User: How does this starting nanobody sit on its target, a putative pre-16S rRNA nuclease from Planctomycetales?

Target: MPDDFPTEGVLLGIDFGTKRVGVAVSDMYQRYSSPLRNYDRQSKQADEHFFRTQALEFRPVGIVVGLPVHMSGEESQKSREARAYAQWLSRLLQLPVAFQDERFTSAFAEAILLQTDFSRKQRKARVDKLAAQILLQCFLDARRQAVERSENLPHADREPDSLTDGDLTTHPAVEPIEDTTSPTQADPSQG

Nanobody: QVQLVESGGGLVQAGGSLRLSCAASGRTFSIYAMGWFRQAPGKERESVAAIRWSGGTTHYADSVKGRFTISRDNSKNTVYLQMNSLKPEDTAVYYCAALAIDLSTGGELQLYWGQGTQVTVSS

Computed backbone of the complex, before any changes:
């Protein structure tokens, strides 16, 4: 599936919460993510200042926001709030937004932190930005896997289902809805 | 900078076994935990197994308990995943991860990820 979302440049990863926001960043080549900040939400003006400052420092090209949907996959109240937050942030920074399903991300962050000698307080101080890092990494890796599968197919304008070396999976993009997408290659590499 | 290199992936028939290895390298860093995670196409990345670097306490996903064993060699900064009784649903890219601090940069605690190694279990 073609994707208008930037494939190069720094991305911000956002783990939305009602009181705190976890923030992560990617590298320029969108291969690795790093935790950046546990941010305690404050006034609207303070929050705007914080994010504008991050944008000036990191010059991101896009924002990835986690969606804490129900374990069934249905929208939750929190996932609707995350969507609203994402729209606000997109307008504030004038950047595109993509979403990442994060049903398991907080449990994941907690599980790995429990495999340390950190106290409960030390783990709480780290969990939000680690969750943001995890969700961003999952987004980056899913995009990279899709590109690698595309590059293993024949060079035709179409992507036939026939063999190529290393073509191990046929999972399409999750959404079957779009019948026409941009024919432009969104590949970060031309190998 | 902490780098993780996985090895041992490949194609195997159902019921077979594979052993994954992952070595962490870099200058001055402290590892707090290491683990294995996997992602099948179109699915979210999930935890498979994790091991505390000090003391060696382990944790396993329910779907792999009794079949997979995580172990470590602290002297080599290496974690292993022995995968037995493999099933087609174990097919995924397996990622090594280390929860660590890169002391040379004064960095914060973060997860360092390997590039992933493909495991394919045919029926």
């Amino acid at each position: 599936m073609p994707d208008d979302f930037p494939t190069e440049g720094v991305l911000l990863g956002i783990d939305f919460g009602t009181k705190r926001v976890g923030v992560a960043v990617s590298d320029m080549y969108q291969r690795y993510s790093s935790p950046l900040r546990n941010y305690d939400r404050q006034s609207k003006q303070a929050d705007e200042h914080f994010f504008r400052t991050q944008a000036l420092e990191f010059r991101p090209v896009g924002i990835v926001v986690g969606l804490p949907v129900h374990m069934s996959g249905e929208e939750s109240q929190k996932s609707r709030e995350a969507r609203a937050y994402a729209q606000w942030l997109s307008r504030l920074l004038q950047l595109p937004v993509a979403f990442q399903d994060e049903r398991f991300t907080s449990a994941f962050a907690e599980a790995i932190l429990l495999q340390t000698d950190f106290s409960r307080k030390q783990r709480k101080a780290r969990v939000d930005k680690l969750a943001a890092q995890i969700l961003l990494q999952c987004f980056l890796d899913a995009r990279r896997q899709a590109v690698e599968r595309s590059e293993n197919l024949p060079h035709a304008d179409r992507e036939p289902d026939s063999l190529t070396d290393g073509d191990l999976t046929t999972h399409p993009a999750v959404e079957p809805i779009e019948d026409t997408t941009s024919p432009t290659q969104a590949d970060p590499s031309q190998g | 900078q902490v780098q993780l290199v996985e090895s041992g992936g490949g194609l195997v028939q159902a019921g077979g076994s594979l052993r994954l290895s992952c070595a962490a390298s870099g200058r001055t860093f402290s590892i707090y935990a290491m683990g294995w995670f996997r992602q099948a196409p179109g699915k979210e990345r999930e935890s498979v197994a994790a091991i505390r670097w000090s003391g060696g306490t382990t944790h396993y996903a329910d779907s792999v308990k009794g079949r997979f064993t995580i172990s470590r060699d602290n002297s080599k900064n290496t974690v292993y995943l022995q995968m037995n009784s493999l099933k087609p649903e174990d097919t995924a890219v397996y990622y090594c991860a280390a929860l660590a601090i890169d002391l040379s940069t004064g960095g914060e605690l973060q997860l360092y990820w390997g590039q992933g190694t493909q495991v394919t279990v045919s029926s």

Expert: CDR3 lies against the target's Ile112, Leu130 and Ile134, while CDR1 and CDR2 meet the stretch from Gln115 to Phe118. The framework also contributes, with Phe37 on target Phe108. Numbering is sequential along each chain. All structures and outcomes here are computed predictions, not measurements. Each candidate is compared with its parent, the best design so far; changed residues are the binder's, and their partners are the target's.

User: What does Y32L/R52K do? Tyr32 rests on Thr116 and Phe118; Arg52 touches Gln115 and Thr116 and pairs with Asp117.

Expert: Predicted binding is reduced. No reliable pose emerges, so neither change can be singled out.

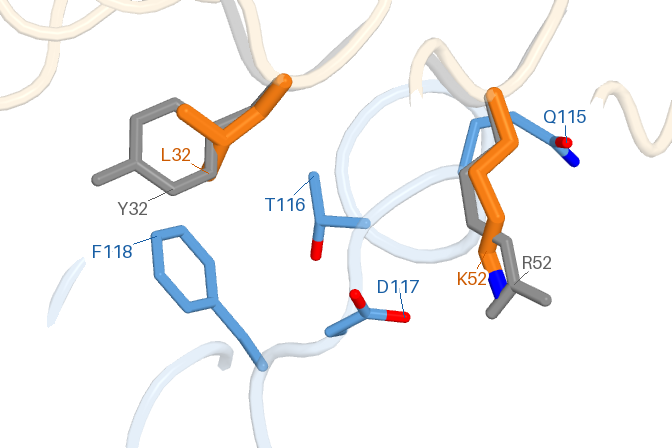
Y32L/R52K near target Gln115 to Phe118, with old side chains gray, new ones orange and target residues blue. The close-ups each come from a single predicted structure, whose polar contacts are dashed; only those that persist from model to model count as bonds in the text.

User: And R52N/Q110S? Arg52 has that salt bridge, and Gln110 lies on Pro35.

Expert: Predicted binding is essentially unchanged, so the parent stays. Asn52 hydrogen-bonds to Asp117 and the Gln115 backbone, while Ser110 keeps Pro35 and bonds to Gln133. These bonds may offset the lost bridge.

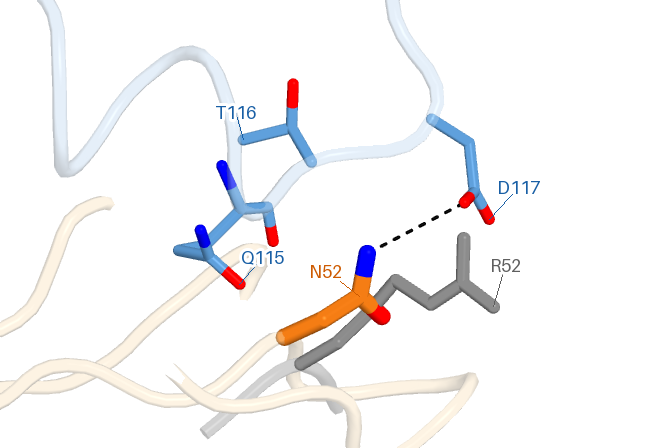
R52N beside target Gln115, Thr116 and Asp117.

User: What about Y32F/E108H? Tyr32 contacts Thr116 and Phe118, and Glu108 pairs with Lys129.

Expert: Computed binding goes down, and the placement is uncertain. Removing the acid opposite Lys129 could be costly, though the tyrosine hydroxyl goes too.

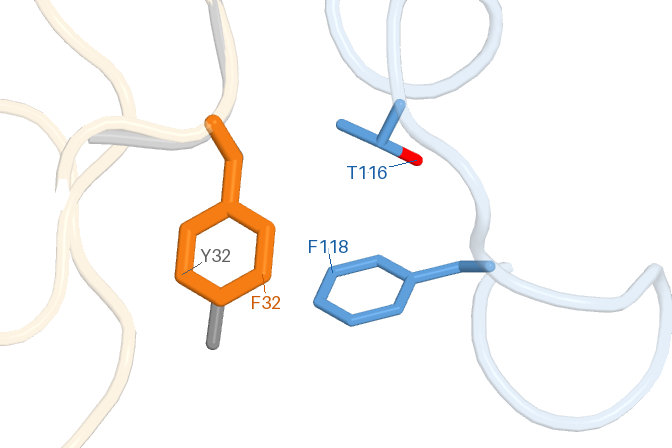
Y32F beside target Thr116 and Phe118.

User: Y32M/R52P replaces the tyrosine on Phe118 and the arginine at Asp117. How does it fare?

Expert: It is a poorer predicted binder, with no dependable pose. Proline offers Asp117 neither charge nor a hydrogen bond and may distort CDR2.

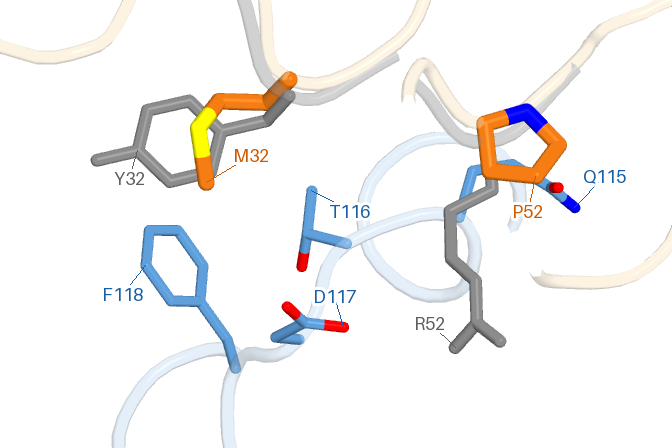
Y32M/R52P near target Gln115 to Phe118.

User: And Y32L/L109P? Both old residues touch Phe118, with Tyr32 also on Thr116 and Leu109 on Arg126.

Expert: Predicted binding is improved, making this the parent. The pose shifts: Leu32 keeps Phe118, and Pro109 retains both partners. Binder Ser54 gains a hydrogen bond to Asp117, and Glu108 a bridge to Arg126. Proline may stiffen CDR3 usefully; Y32L also appeared in a poorer candidate, so context seems to matter.

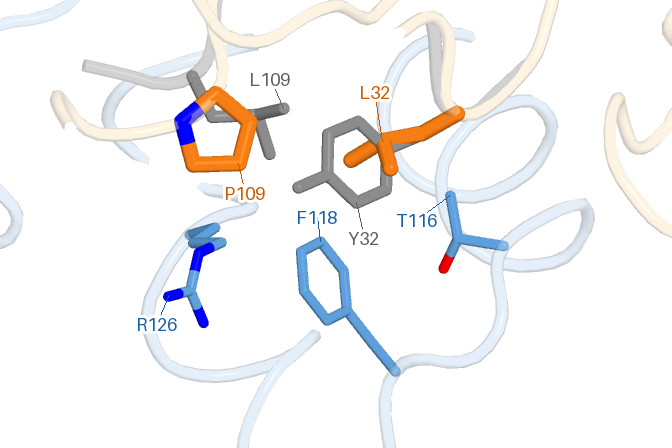
Y32L/L109P near target Thr116, Phe118 and Arg126.

User: What of A33V/P109R? Ala33 sits against Gln115, and Pro109 against Phe118 and Arg126.

Expert: Computed binding falls sharply, leaving no trustworthy pose. Arginine may be repelled by Arg126, and valine may crowd Gln115.

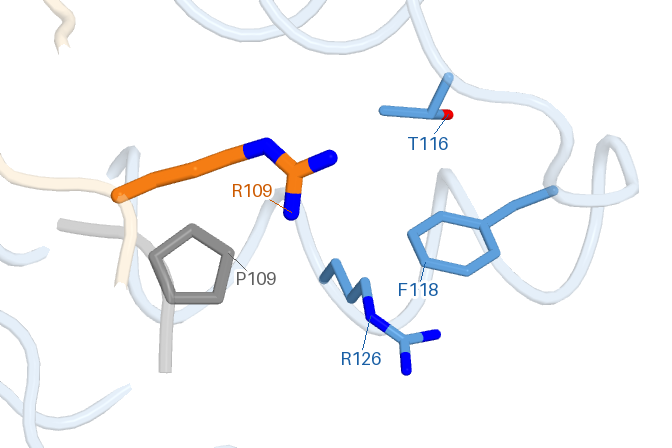
P109R near target Thr116, Phe118 and Arg126.

User: How about R52S/W53A/E108D? Arg52 engages Gln115, the Thr116 backbone and Asp117; Trp53 grazes Gln115; Glu108 bridges to Arg126 and Lys129.

Expert: The combination is predicted to be helpful and becomes the parent. Asp108 keeps both bridges, Ser52 touches only Gln115, and Ala53 remains peripheral. In a shifted pose, binder Thr57 bonds to Gln115, Glu44 packs against Asp101 and Glu46 against Phe104, while Ser54 loses Asp117. Smaller side chains may let the nanobody settle closer.

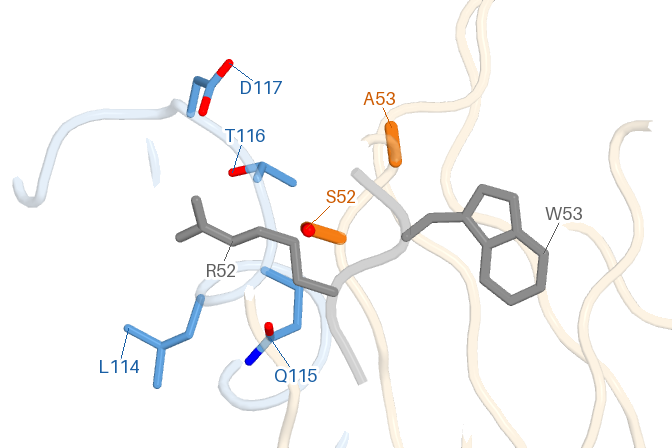
R52S/W53A beside target Leu114 to Asp117.

User: And A33D/D108E? Ala33 now contacts Ile112 and Gln115, and Asp108 holds Arg126 and Lys129.

Expert: This is a much poorer predicted binder, without a credible pose. Glutamate made both bridges earlier, so a charge against hydrophobic Ile112 is the likelier problem.

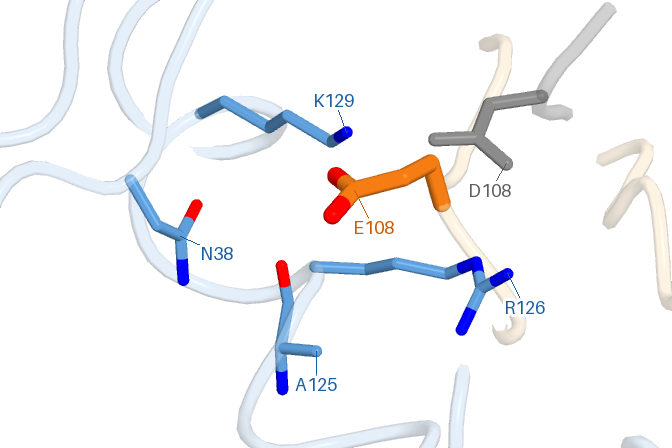
D108E near target Ala125, Arg126 and Lys129.

User: What happens with M34L/A53G/L99G? Met34 skims Ile112, Ala53 skims Gln115, and Leu99 packs against Ile112 and Leu130.

Expert: Predicted binding is greatly reduced, and no pose is convincing. Gly99 probably leaves a hydrophobic gap, and the glycines may loosen the loops.

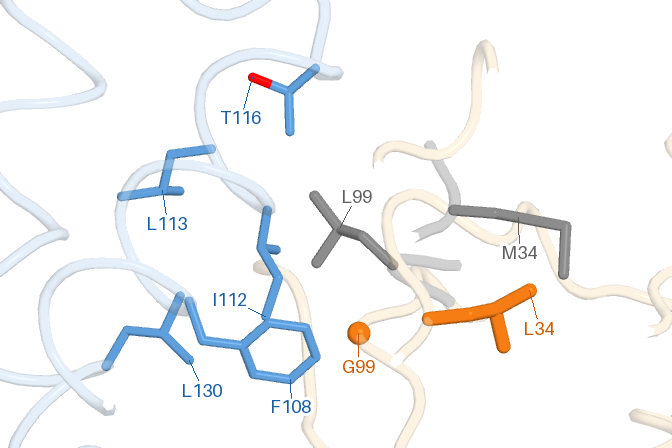
M34L/L99G near target Phe108, Ile112 and Leu130.

User: And S52K/Q110R? Ser52 touches Gln115; Gln110 bonds to Ser34 and lies on Pro35.

Expert: Computed binding goes up, and both changes carry forward. Lys52 keeps Gln115 and restores the Asp117 bridge. Arg110 bonds to the Ser33 backbone and lies along Pro35 and Gln133. The reach of these long side chains plausibly outweighs the packing that binder Glu44 and Glu46 lose as the pose moves.

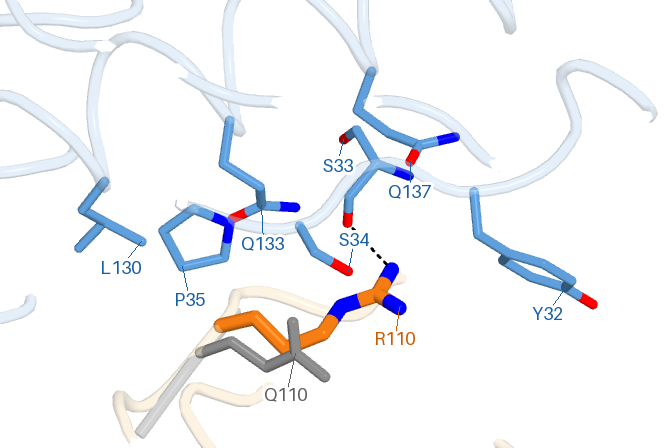
Q110R near target Ser33, Ser34, Pro35 and Gln133.

User: What about A50D/R110P? Ala50 only brushes Gln115, while Arg110 contacts Ser33, Pro35 and Gln133.

Expert: The pair is predicted to be very harmful, with no reliable placement. Proline cannot supply arginine's hydrogen bond, and Asp50 may bury a charge.

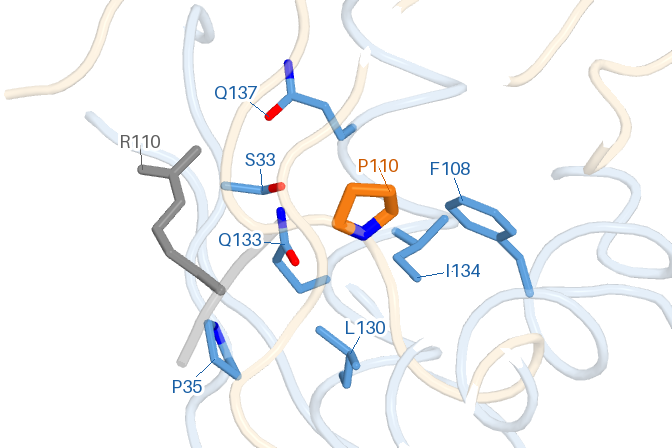
R110P near target Ser33, Pro35 and Gln133.

User: And T57S/H59F? Thr57 bonds to Gln115, and His59 lightly touches Ala111 and Gln115.

Expert: This is a better predicted binder and takes over as parent. Ser57 keeps the bond, Phe59 packs against both residues, and Lys52 adds contact with Thr116. A nonpolar ring probably covers this helix surface better, though its effect is not isolated.

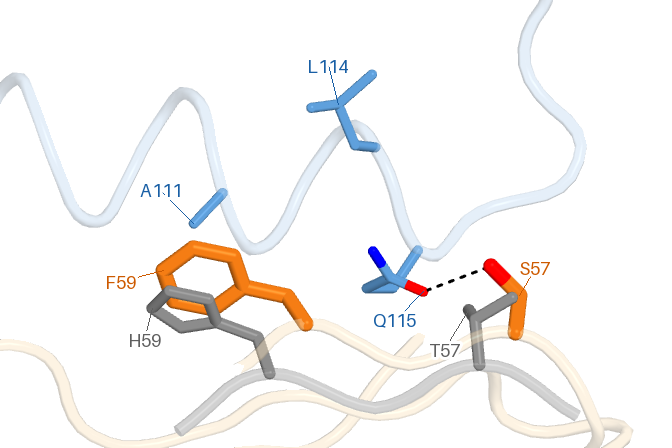
T57S/H59F near target Ala111, Leu114 and Gln115.

User: How does L99Y/P109K do? Leu99 sits on Ile112 and Leu130, and Pro109 on Phe118.

Expert: Computed binding drops steeply, and the pose is unresolved. Tyrosine may be too bulky, while lysine, like arginine earlier, brings positive charge near Arg126.

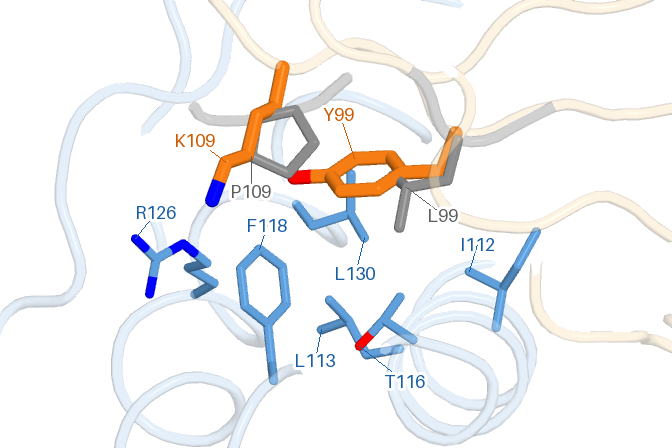
L99Y/P109K near target Ile112, Phe118, Arg126 and Leu130.

User: And A53Y/L111W? Ala53 hardly meets Gln115; Leu111 nestles among Phe108, Ile112 and Ile134, its backbone bonded to Gln133.

Expert: Predicted binding is strongly reduced, with no dependable pose. Position 53 accommodated tryptophan earlier, so overfilling the space around 111 seems the likelier cause.

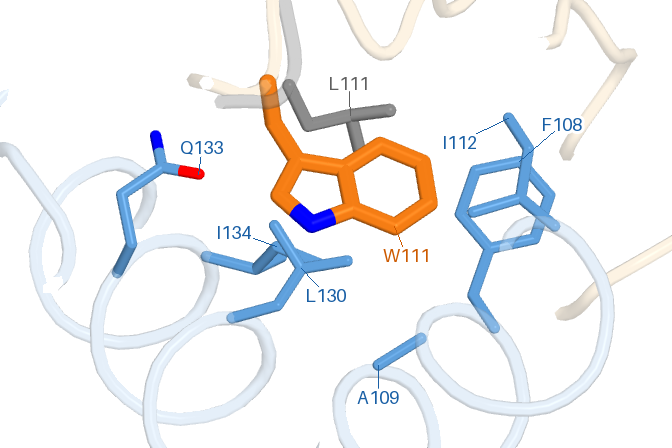
L111W among target Phe108, Ile112, Gln133 and Ile134.

User: What about K52S/F59Y? Lys52 contacts Gln115, Thr116 and Asp117; Phe59 covers Ala111 and Gln115.

Expert: Computed binding goes down a long way. Ser52 keeps only Gln115, and Tyr59 only Ala111. The pose shifts: binder Phe37 and Arg45 leave Phe104 and Ala97 leaves Phe108, although Arg45 gains a bridge to Asp141. Serine served in an earlier parent, so the added hydroxyl or the combination may be responsible.

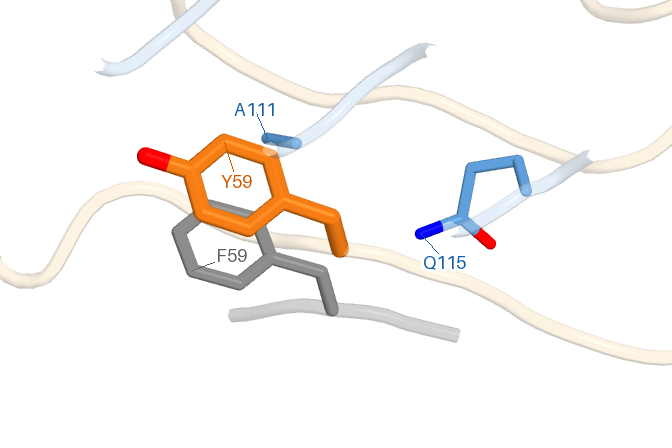
F59Y beside target Ala111 and Gln115.

User: And L32V/L99I/P109S? Leu32 and Pro109 both rest on Phe118, and Leu99 on Ile112 and Leu130.

Expert: Together they are predicted to be very harmful. Val32 touches Thr116 and Phe118, Ile99 trades Leu130 for Leu113, and Ser109 leaves Phe118 to bond with Arg126. In the shifted pose, binder Lys52 loses Thr116, Asp108 its Arg126 bridge, and Trp113 its contact with Cys138. Altered hydrophobic shapes and a looser CDR3 may explain this.

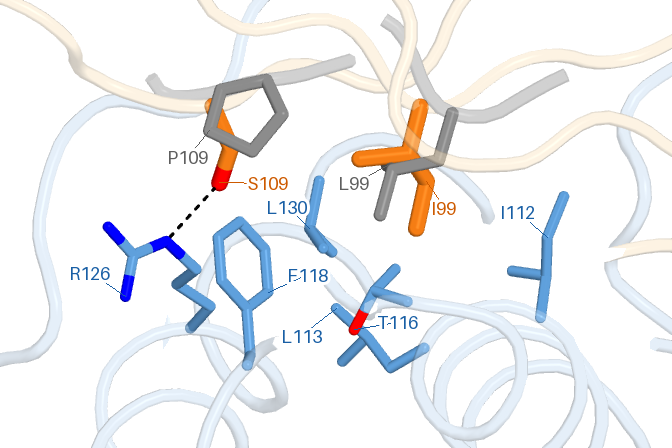
L99I/P109S near target Ile112, Phe118, Arg126 and Leu130.

User: Which design comes out best overall?

Expert: The one carrying Y32L/R52K/W53A/T57S/H59F/E108D/L109P/Q110R. It is a far better predicted binder than the start, with a confidently modelled interface.

Sequence: QVQLVESGGGLVQAGGSLRLSCAASGRTFSILAMGWFRQAPGKERESVAAIKASGGSTFYADSVKGRFTISRDNSKNTVYLQMNSLKPEDTAVYYCAALAIDLSTGGDPRLYWGQGTQVTVSS

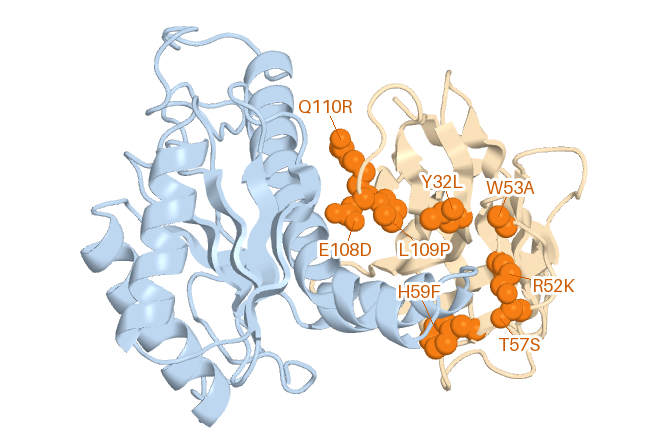
The final complex, with the target pale blue, the binder pale orange and side chains that differ from the start as orange spheres.

User: What does this target want from a binder?

Expert: The predictions favor snug nonpolar packing with polar partners around it, though changes came in groups and individual roles are inferred. Binder Leu99 and Leu111 cover the target's Phe108, Ile112, Leu130 and Ile134, supported by framework Phe37 and Trp113. Binder Leu32 and Pro109 meet target Phe118, and Phe59 covers target Ala111.

Around that core, they favor a short acid at binder 108 for Arg126 and Lys129, arginine at 110 for the Ser33 backbone, and a small hydroxyl at 57 for Gln115. Lysine at 52 suits target Asp117, although that bridge is not always needed.

They argue against enlarging or charging binder Ala33 and Ala50, positive charge at 109, proline at 52 or 110, and changing the size or shape of the leucines at 99 and 111.